# A Helical Minibinder on a DUF4358 Domain-Containing Protein

## The Surface Being Covered

The binder covers a mixed patch of its target, a DUF4358 domain-containing protein from *Ezakiella*. Greasy helix faces supply places to bury side chains, a polar loop offers hydrogen-bonding groups, and several acidic residues line the edges. Structures and outcomes alike were computed, the outcomes being judged from modelled complexes; nothing here was measured.

Target: MRKTALILAILLGLFTLGCGNKTANNPEDKAEDKAENQAEDKSEKPAEKPAKTIDEIFQLAKDNMDTATMDDSDSDMLSLVIGLDESLYDEYKYMYPETNLNNNQILVIKGSDKKALKDALDKFLKNQIELYSSYLPAEAEKLRAAEVFEVDDYVVLLVGDTKEEVQKSKAEIIK

Starting binder: SSEEEIEKALKSIKEQFEEELKSFYIFRKKNEEEGGDGDEKQEELINQQGMIFFYKFFKKFRKVVERKEEERQQ

A model of the two together, with the target as the first chain:
Amino acid sequence: MRKTALILAILLGLFTLGCGNKTANNPEDKAEDKAENQAEDKSEKPAEKPAKTIDEIFQLAKDNMDTATMDDSDSDMLSLVIGLDESLYDEYKYMYPETNLNNNQILVIKGSDKKALKDALDKFLKNQIELYSSYLPAEAEKLRAAEVFEVDDYVVLLVGDTKEEVQKSKAEIIK
Amino acid sequence: SSEEEIEKALKSIKEQFEEELKSFYIFRKKNEEEGGDGDEKQEELINQQGMIFFYKFFKKFRKVVERKEEERQQ
Repeated sequence: MRKTALILAILLGLFTLGCGNKTANNPEDKAEDKAENQAEDKSEKPAEKPAKTIDEIFQLAKDNMDTATMDDSDSDMLSLVIGLDESLYDEYKYMYPETNLNNNQILVIKGSDKKALKDALDKFLKNQIELYSSYLPAEAEKLRAAEVFEVDDYVVLLVGDTKEEVQKSKAEIIK
Repeated sequence: SSEEEIEKALKSIKEQFEEELKSFYIFRKKNEEEGGDGDEKQEELINQQGMIFFYKFFKKFRKVVERKEEERQQ
């Protein structure tokens, strides 16, 4: 009975705050941007320098990590979870952690200043490590084994179950 | 049956919410005991994590309710 009353009070607060947000967020606009990349699908392996698309990088990460605890990209989750300024990036794909008990996530992101993006993601990891060292130390160890790296025009963040999993996924992405 | 699947999903969401809430409450109590003064950065991170927790819960709960409403109409 007390737990039910607590849930109702919290839901009312969140419902009131969340009511005024945009319905036409990044997913629909990103889908239109992606259509151009799909139209240039090349099945043959061209010359030795083809850049990877955001979809290829994202799919490689998903294929080489356990995503069971991650959820689909939500237009609010990048800002809410990581706190990136929208001025820093032009496009992204994000698998965010479904709960706060597990930090596994995948971000592939592009902006005009890759160093600023990498610095922001490193700061996010540092803050998460500080918090989780007290909250859930096993999660802090996973965050210490995370990777932030560049591939073509993108910056990638990988948080996984083990260092080995993350390093394998990174190796497949940068090939 | 879809009614049974929805009930299972809501039960699962409730159990996950209760587990995470207990874990977070224990952590918040520990942080208060270890020195709430002078650790404003840590308190802000904890509060933000709490807001993220409730947002994630509400989002999952809403998705199940919306799916039930769509199936009821069709």

Two binder helices met this patch. From helix 1, Glu20 reached the target's loop at Asn100 and Leu101, while Phe27 lay against the target's Leu131, Ser134 and Tyr135. From helix 2, Ile52 and Tyr55 covered the target's Leu80, and a series of lysines faced its acids: Lys41 paired with Glu130, Lys59 with Asp74 and Lys63 with Asp71. The starting binder served as the first working design.

## Helix 2 beside Asn100 and Leu80

The first step combined two replacements in helix 2, Phe53Glu and Phe57Leu. Phe53 made only slight contact with the target's Asn100, and Phe57 had no steady contact with the target. Affinity of the binder for the target following this pair, with the working design as reference, was predicted to decrease greatly, so both phenylalanines were kept. The model no longer placed the binder reliably, leaving no new contacts to interpret. A negative charge at position 53 may have suited this region poorly, but the two changes were not separated.

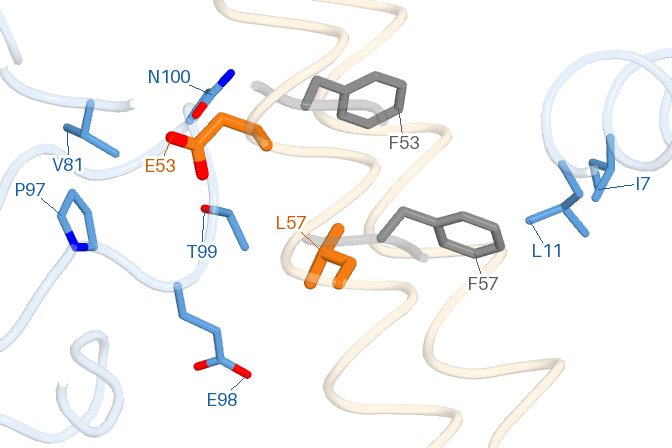
Phe57Leu and Phe53Glu near the target's Ile7, Leu11, Val81, Pro97, Glu98, Thr99 and Asn100, with the old side chains gray, the new ones orange and the target's residues blue. Only one of the repeated predictions is pictured each time, with dashes for its possible hydrogen bonds; only those that persist from model to model count as bonds in the text.

The next step was Phe53Ser, which put a small polar side chain at the same position, again beside the target's Asn100. The predicted call was that it does next to nothing to binding, and the working design stayed as it was. Ser53 kept the slight contact with Asn100. The pose shifted, Glu20 gained a hydrogen bond to Asn100, and Lys59 gained a salt bridge with the target's Asp76. Phe53 probably contributed little through direct contact.

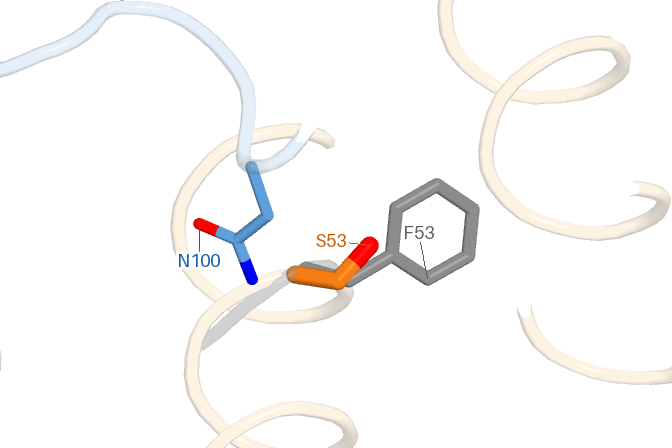
Phe53Ser beside the target's Asn100.

One position earlier in helix 2, Ile52 packed against the target's Leu80 and Val81. The replacement was Ile52Val, which shortens the side chain but keeps it greasy. In the Ile52Val variant, the binder's modelled hold on the target was about unchanged, and Ile52 was retained. Val52 still packed on Leu80 but lost Val81. Keeping the greasy contact with Leu80 was probably enough.

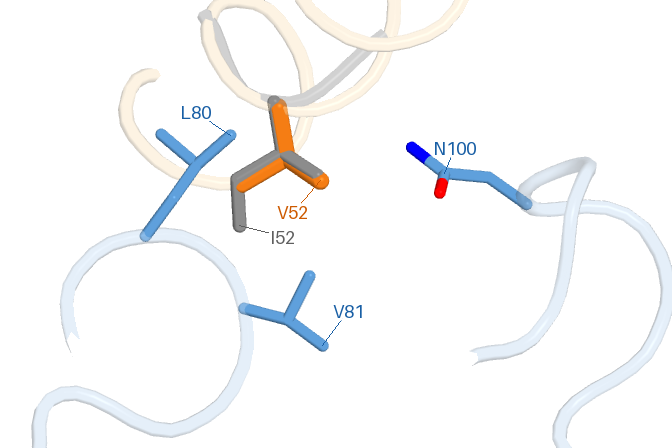
Ile52Val near the target's Leu80, Val81 and Asn100.

## From Tyr135 to the Asn100 Loop

This step paired Ser23Asp in helix 1 with Lys63Tyr in helix 2. Ser23 lightly touched the target's Leu101, Tyr135 and Leu136, while Lys63 formed a salt bridge with its Asp71. Affinity following the pair, with the working design as reference, was predicted to decrease, and neither replacement was carried forward. Asp23 kept only a slight contact with Tyr135, and Tyr63 had no steady contact. In a shifted pose, Tyr55 gained packing and a hydrogen bond at the target's Asp74. Losing the charge pair with Asp71 may have contributed, though the effects of the two replacements cannot be divided.

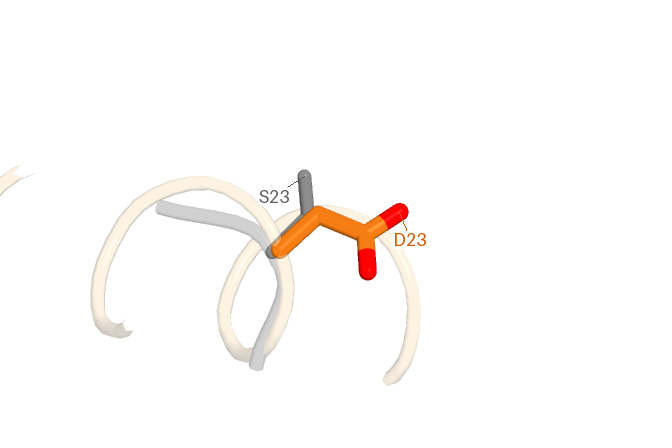
Ser23Asp on helix 1, with no target residue close enough to be drawn.

Attention then moved to Gln49 in helix 2, where the replacement was Gln49Leu. Gln49 packed on the target's Asn100 and Leu131, its side chain hydrogen-bonded to Tyr132, and its backbone hydrogen-bonded to Asn100. The predicted call was that Gln49Leu enhances binding, and it entered the working design. The backbone bond to Asn100 survived, as it could when only the side chain changed. Leu49 packed on Asn100, Leu131, Tyr132 and Tyr135, and Ser23 gained a hydrogen bond to Tyr135. A greasy side chain probably suited these largely nonpolar neighbors better than an amide did.

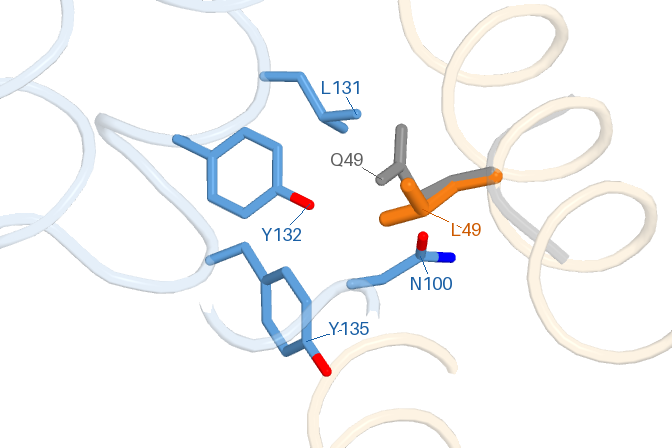
Gln49Leu among the target's Asn100, Leu131, Tyr132 and Tyr135.

## Helix 2 from Asp76 to Leu131

Tyr55Asn came next. In the working design, Tyr55 hydrogen-bonded to the target's Asp76 and packed on Met77 and Leu80, combining polar and greasy contacts. In the Tyr55Asn variant, the binder's hold on the target was predicted to be much weaker, and Tyr55 was restored. Asn55 packed only on Leu80. The pose shifted, and although Glu19, Glu20 and Lys59 found new contacts, Lys56 lost its packing on the target's Thr99 and Lys63 its salt bridge with Asp71. The small amide probably could not replace the broad aromatic surface of tyrosine.

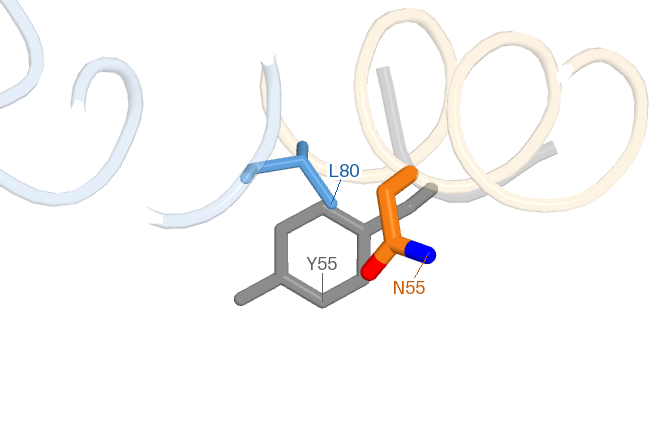
Tyr55Asn beside the target's Leu80.

The neighboring Lys56 was then exchanged in the replacement Lys56Asn. Lys56 packed across the target's Met77, Tyr96, Glu98 and Thr99, and its side chain hydrogen-bonded to Asn100 and to the backbone of Pro97. Affinity following Lys56Asn, with the working design as reference, was predicted to decrease, so the lysine stayed. Asn56 held only a hydrogen bond to the backbone of Glu98. New contacts from Glu20, Asn47 and Gln48 accompanied a shifted pose. The shorter side chain probably could not span the same stretch of the target.

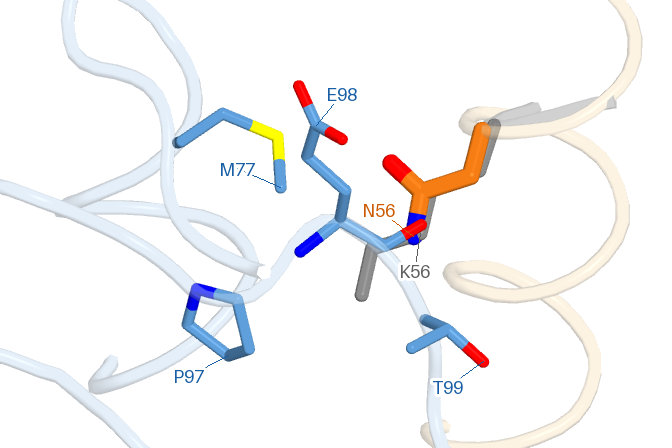
Lys56Asn near the target's Met77, Pro97, Glu98 and Thr99.

Farther back along helix 2, Leu45 packed on the target's Asn127 and Leu131. The replacement Leu45Phe traded it for a larger, aromatic side chain. The predicted call was that it strongly reduces binding, and Leu45 remained. Phe45 did pack on Leu131, Tyr132 and Tyr135, and contacts from Gln16, Gln48 and Ile52 also appeared. But the pose shifted: Phe27 and Leu49 lost their packing on Leu131, and Lys41 lost its hydrogen bond to Asn127. The added bulk probably displaced neighbors that had shared this area.

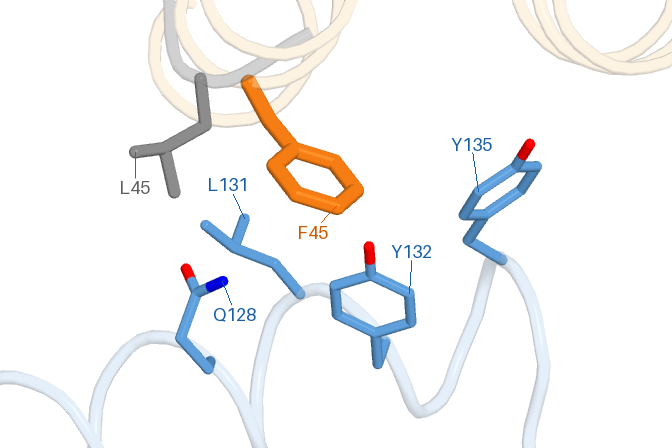
Leu45Phe near the target's Gln128, Leu131, Tyr132 and Tyr135.

## Helix 1 near Tyr135, and the Region of Phe15

In helix 1, Phe24 lightly touched the target's Tyr135. The replacement was Phe24Met, which exchanges an aromatic ring for a flexible greasy chain. In the Phe24Met variant, the binder's hold on the target was predicted to be weaker, and Phe24 was kept. Met24 lightly touched both Phe15 and Tyr135 of the target. The pose shifted, with Tyr55 gaining a hydrogen bond to Asp74 and Lys59 packing on that same residue. These contacts do not explain the loss.

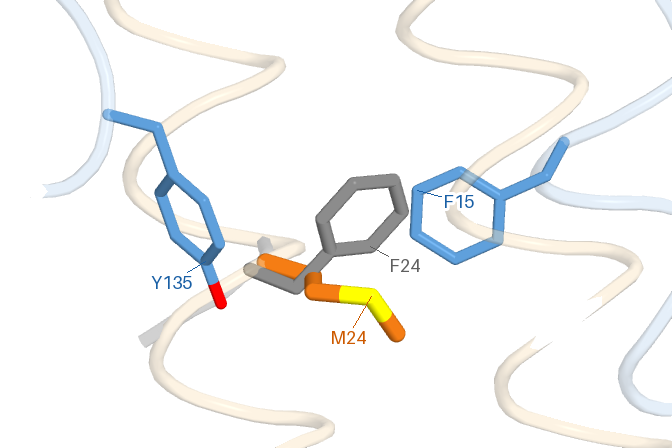
Phe24Met near the target's Phe15 and Tyr135.

Two replacements were then made together, Tyr25Leu in helix 1 and Phe58Glu in helix 2. Neither original residue had a steady contact with the target in the working design, although Phe58 had packed on the target's Phe15 in the starting model. Affinity following the pair, with the working design as reference, was predicted to increase, and both replacements were carried forward. Neither Leu25 nor Glu58 gained a steady contact. The interface therefore does not explain the gain, nor does this step show which replacement mattered.

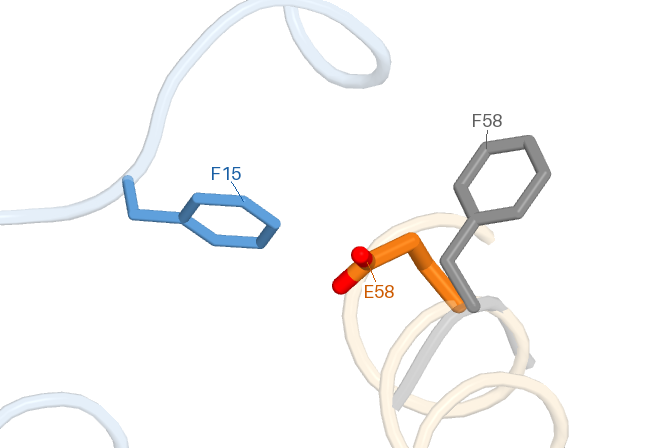
Phe58Glu near the target's Phe15.

## The Asn100 Loop and the Strand Edge

Back at the loop, Glu20Trp in helix 1 was combined with Phe53Ser in helix 2. Glu20 packed on the target's Thr99, Asn100 and Leu101, and its side chain hydrogen-bonded to the backbone of Asn100. Phe53 again made only slight contact with Asn100. The predicted call was that the pair sharply reduces binding, and both original residues stayed. No dependable placement of the binder emerged, so there were no new contacts to read. Phe53Ser alone had been nearly neutral in an earlier working design, so suspicion falls on the bulky, uncharged Trp20, without proof.

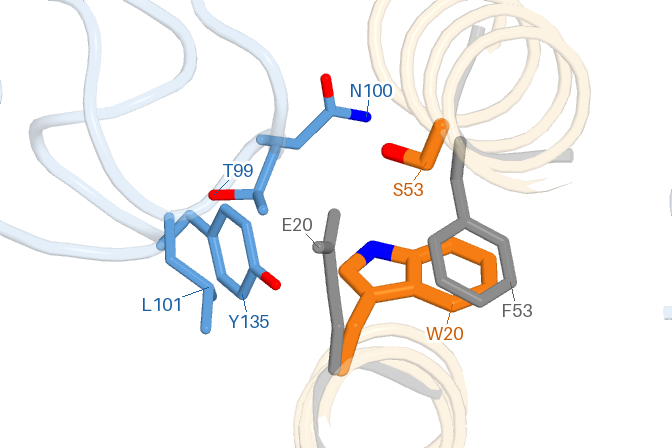
Glu20Trp and Phe53Ser near the target's Thr99, Asn100, Leu101 and Tyr135.

Another pair in helix 2 joined Gln48His to Ile52Val. Gln48 had no steady contact with the target, while Ile52 packed on its Leu80 and Val81. In the variant carrying both, the binder's hold on the target was predicted to be about unchanged, and the working design was not altered. His48 formed a hydrogen bond to the backbone of Leu80, and Val52 packed on Leu80 alone, in a shifted pose. The new bond may have offset the lost greasy contact, but Ile52Val had also been nearly neutral by itself.

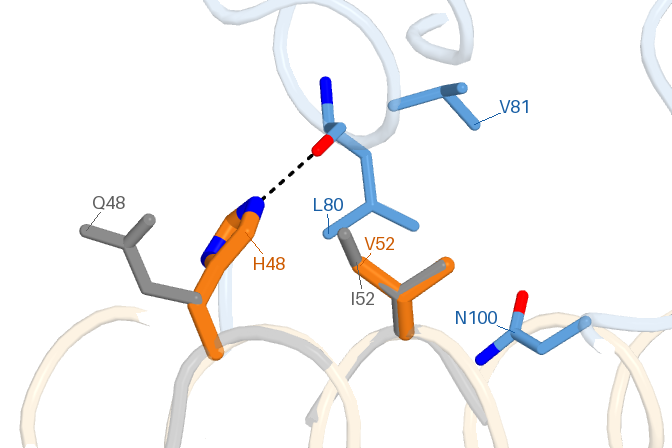
Ile52Val and Gln48His near the target's Leu80, Val81 and Asn100.

Lys60 in helix 2 formed a salt bridge with the target's Glu98. The replacement Lys60Asn put a shorter, uncharged side chain there. Affinity following Lys60Asn, with the working design as reference, was predicted to decrease, so Lys60 was retained. Asn60 made only slight contact with Tyr96 and Glu98. Loss of the attraction between opposite charges is the likely reason.

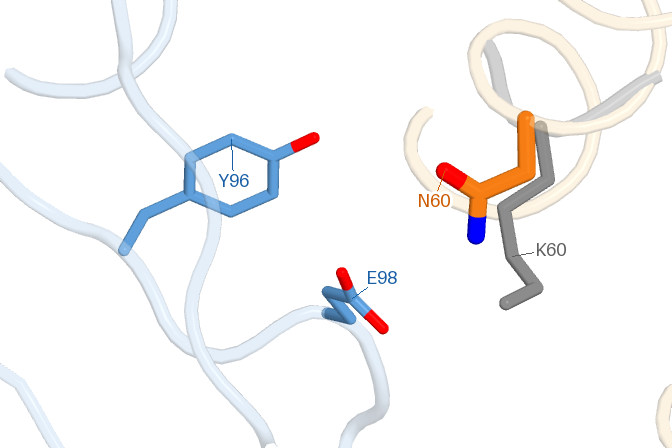
Lys60Asn near the target's Tyr96 and Glu98.

## The Tyr135 Face and the Outer Helix Positions

The next pair was Phe27Gln in helix 1 and Met51Trp in helix 2. Phe27 packed on the target's Leu131, Ser134 and Tyr135, whereas Met51 lightly touched its Leu8. The predicted call was that the pair strongly reduces binding, and neither replacement was kept. Gln27 hydrogen-bonded to Ser134 and still packed on Tyr135, but no longer on Leu131. Trp51 packed on the target's Ile10, and the pose shifted. Losing aromatic surface at position 27 may have cost more than one hydrogen bond returned, though Trp51 could share the blame.

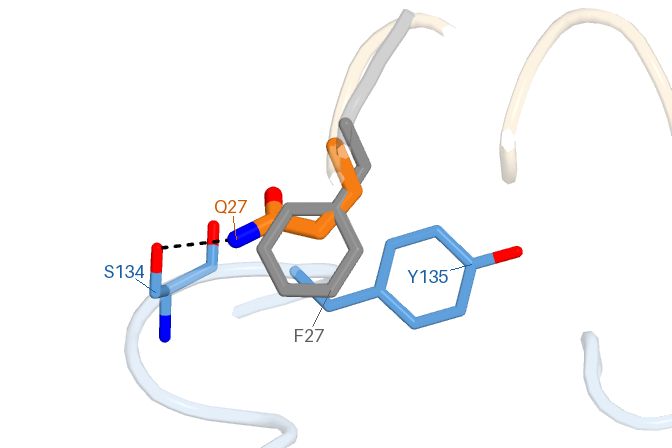
Phe27Gln near the target's Ser134 and Tyr135.

Glu32Ala removed a charged side chain from helix 1 at a position without steady contact with the target. In the Glu32Ala variant, the binder's hold on the target was predicted to be about unchanged, and Glu32 stayed. Ala32 made no steady contact either, consistent with a position outside the interface.

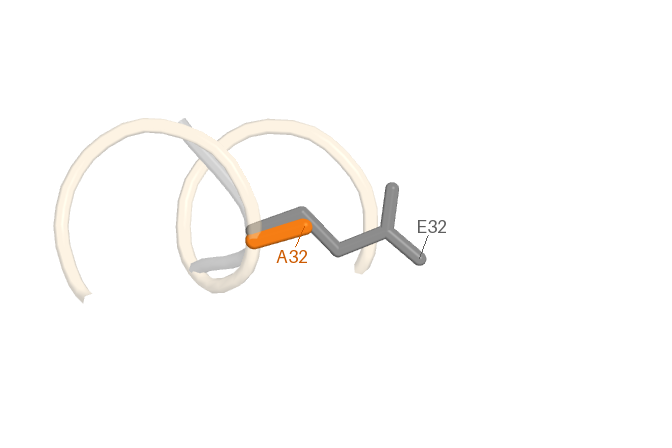
Glu32Ala on helix 1, with no target residue close enough to be drawn.

The best design overall was therefore the starting binder with Gln49Leu, Tyr25Leu and Phe58Glu. It was predicted to bind far better than the start, with a confidently modelled interface.

Final binder: SSEEEIEKALKSIKEQFEEELKSFLIFRKKNEEEGGDGDEKQEELINQLGMIFFYKFEKKFRKVVERKEEERQQ

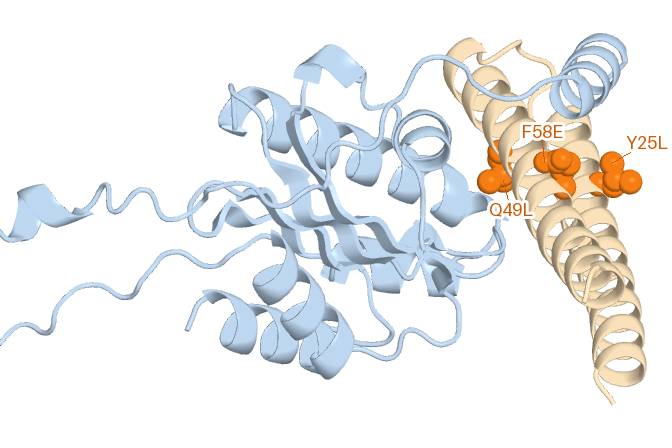
The whole final complex, with the target pale blue, the binder pale orange and the side chains that differ from the start shown as orange spheres.

## What This Target Wants from a Binder

The predictions favor a greasy center that fits closely. Leucine at position 49 suits the target's Leu131, Tyr132 and Tyr135, and leucine at 45 is favored over the bulkier phenylalanine. Position 52 needs a greasy side chain against Leu80, and either isoleucine or valine serves. Tyrosine at 55 is strongly favored over asparagine, pairing a polar contact at Asp76 with packing on Met77 and Leu80. Phenylalanine at 27 appears valuable against Leu131 and Tyr135, though its replacement was tested only alongside another. Phenylalanine at 24 is favored over methionine for reasons the contacts leave unclear.

Around this center, the predictions favor long, positively charged side chains. Lys60 faces Glu98, and Lys56 spans the strand edge and loop; asparagine was predicted to be worse at both. Lys63 opposite Asp71 is probably useful, but its evidence comes from a paired change. Lys41 and Lys59 also face acids, although neither was varied. Glu20 appears to suit the Asn100 loop, with the same caution about paired changes.

What to avoid is shortening the lysines that reach the target, adding bulk where leucine already fits, and trading broad greasy or aromatic contacts for small amides. Positions with little or no contact still deserve care: serine at 53 was nearly neutral alone, yet Tyr25Leu and Phe58Glu together brought a predicted gain that the interface does not explain.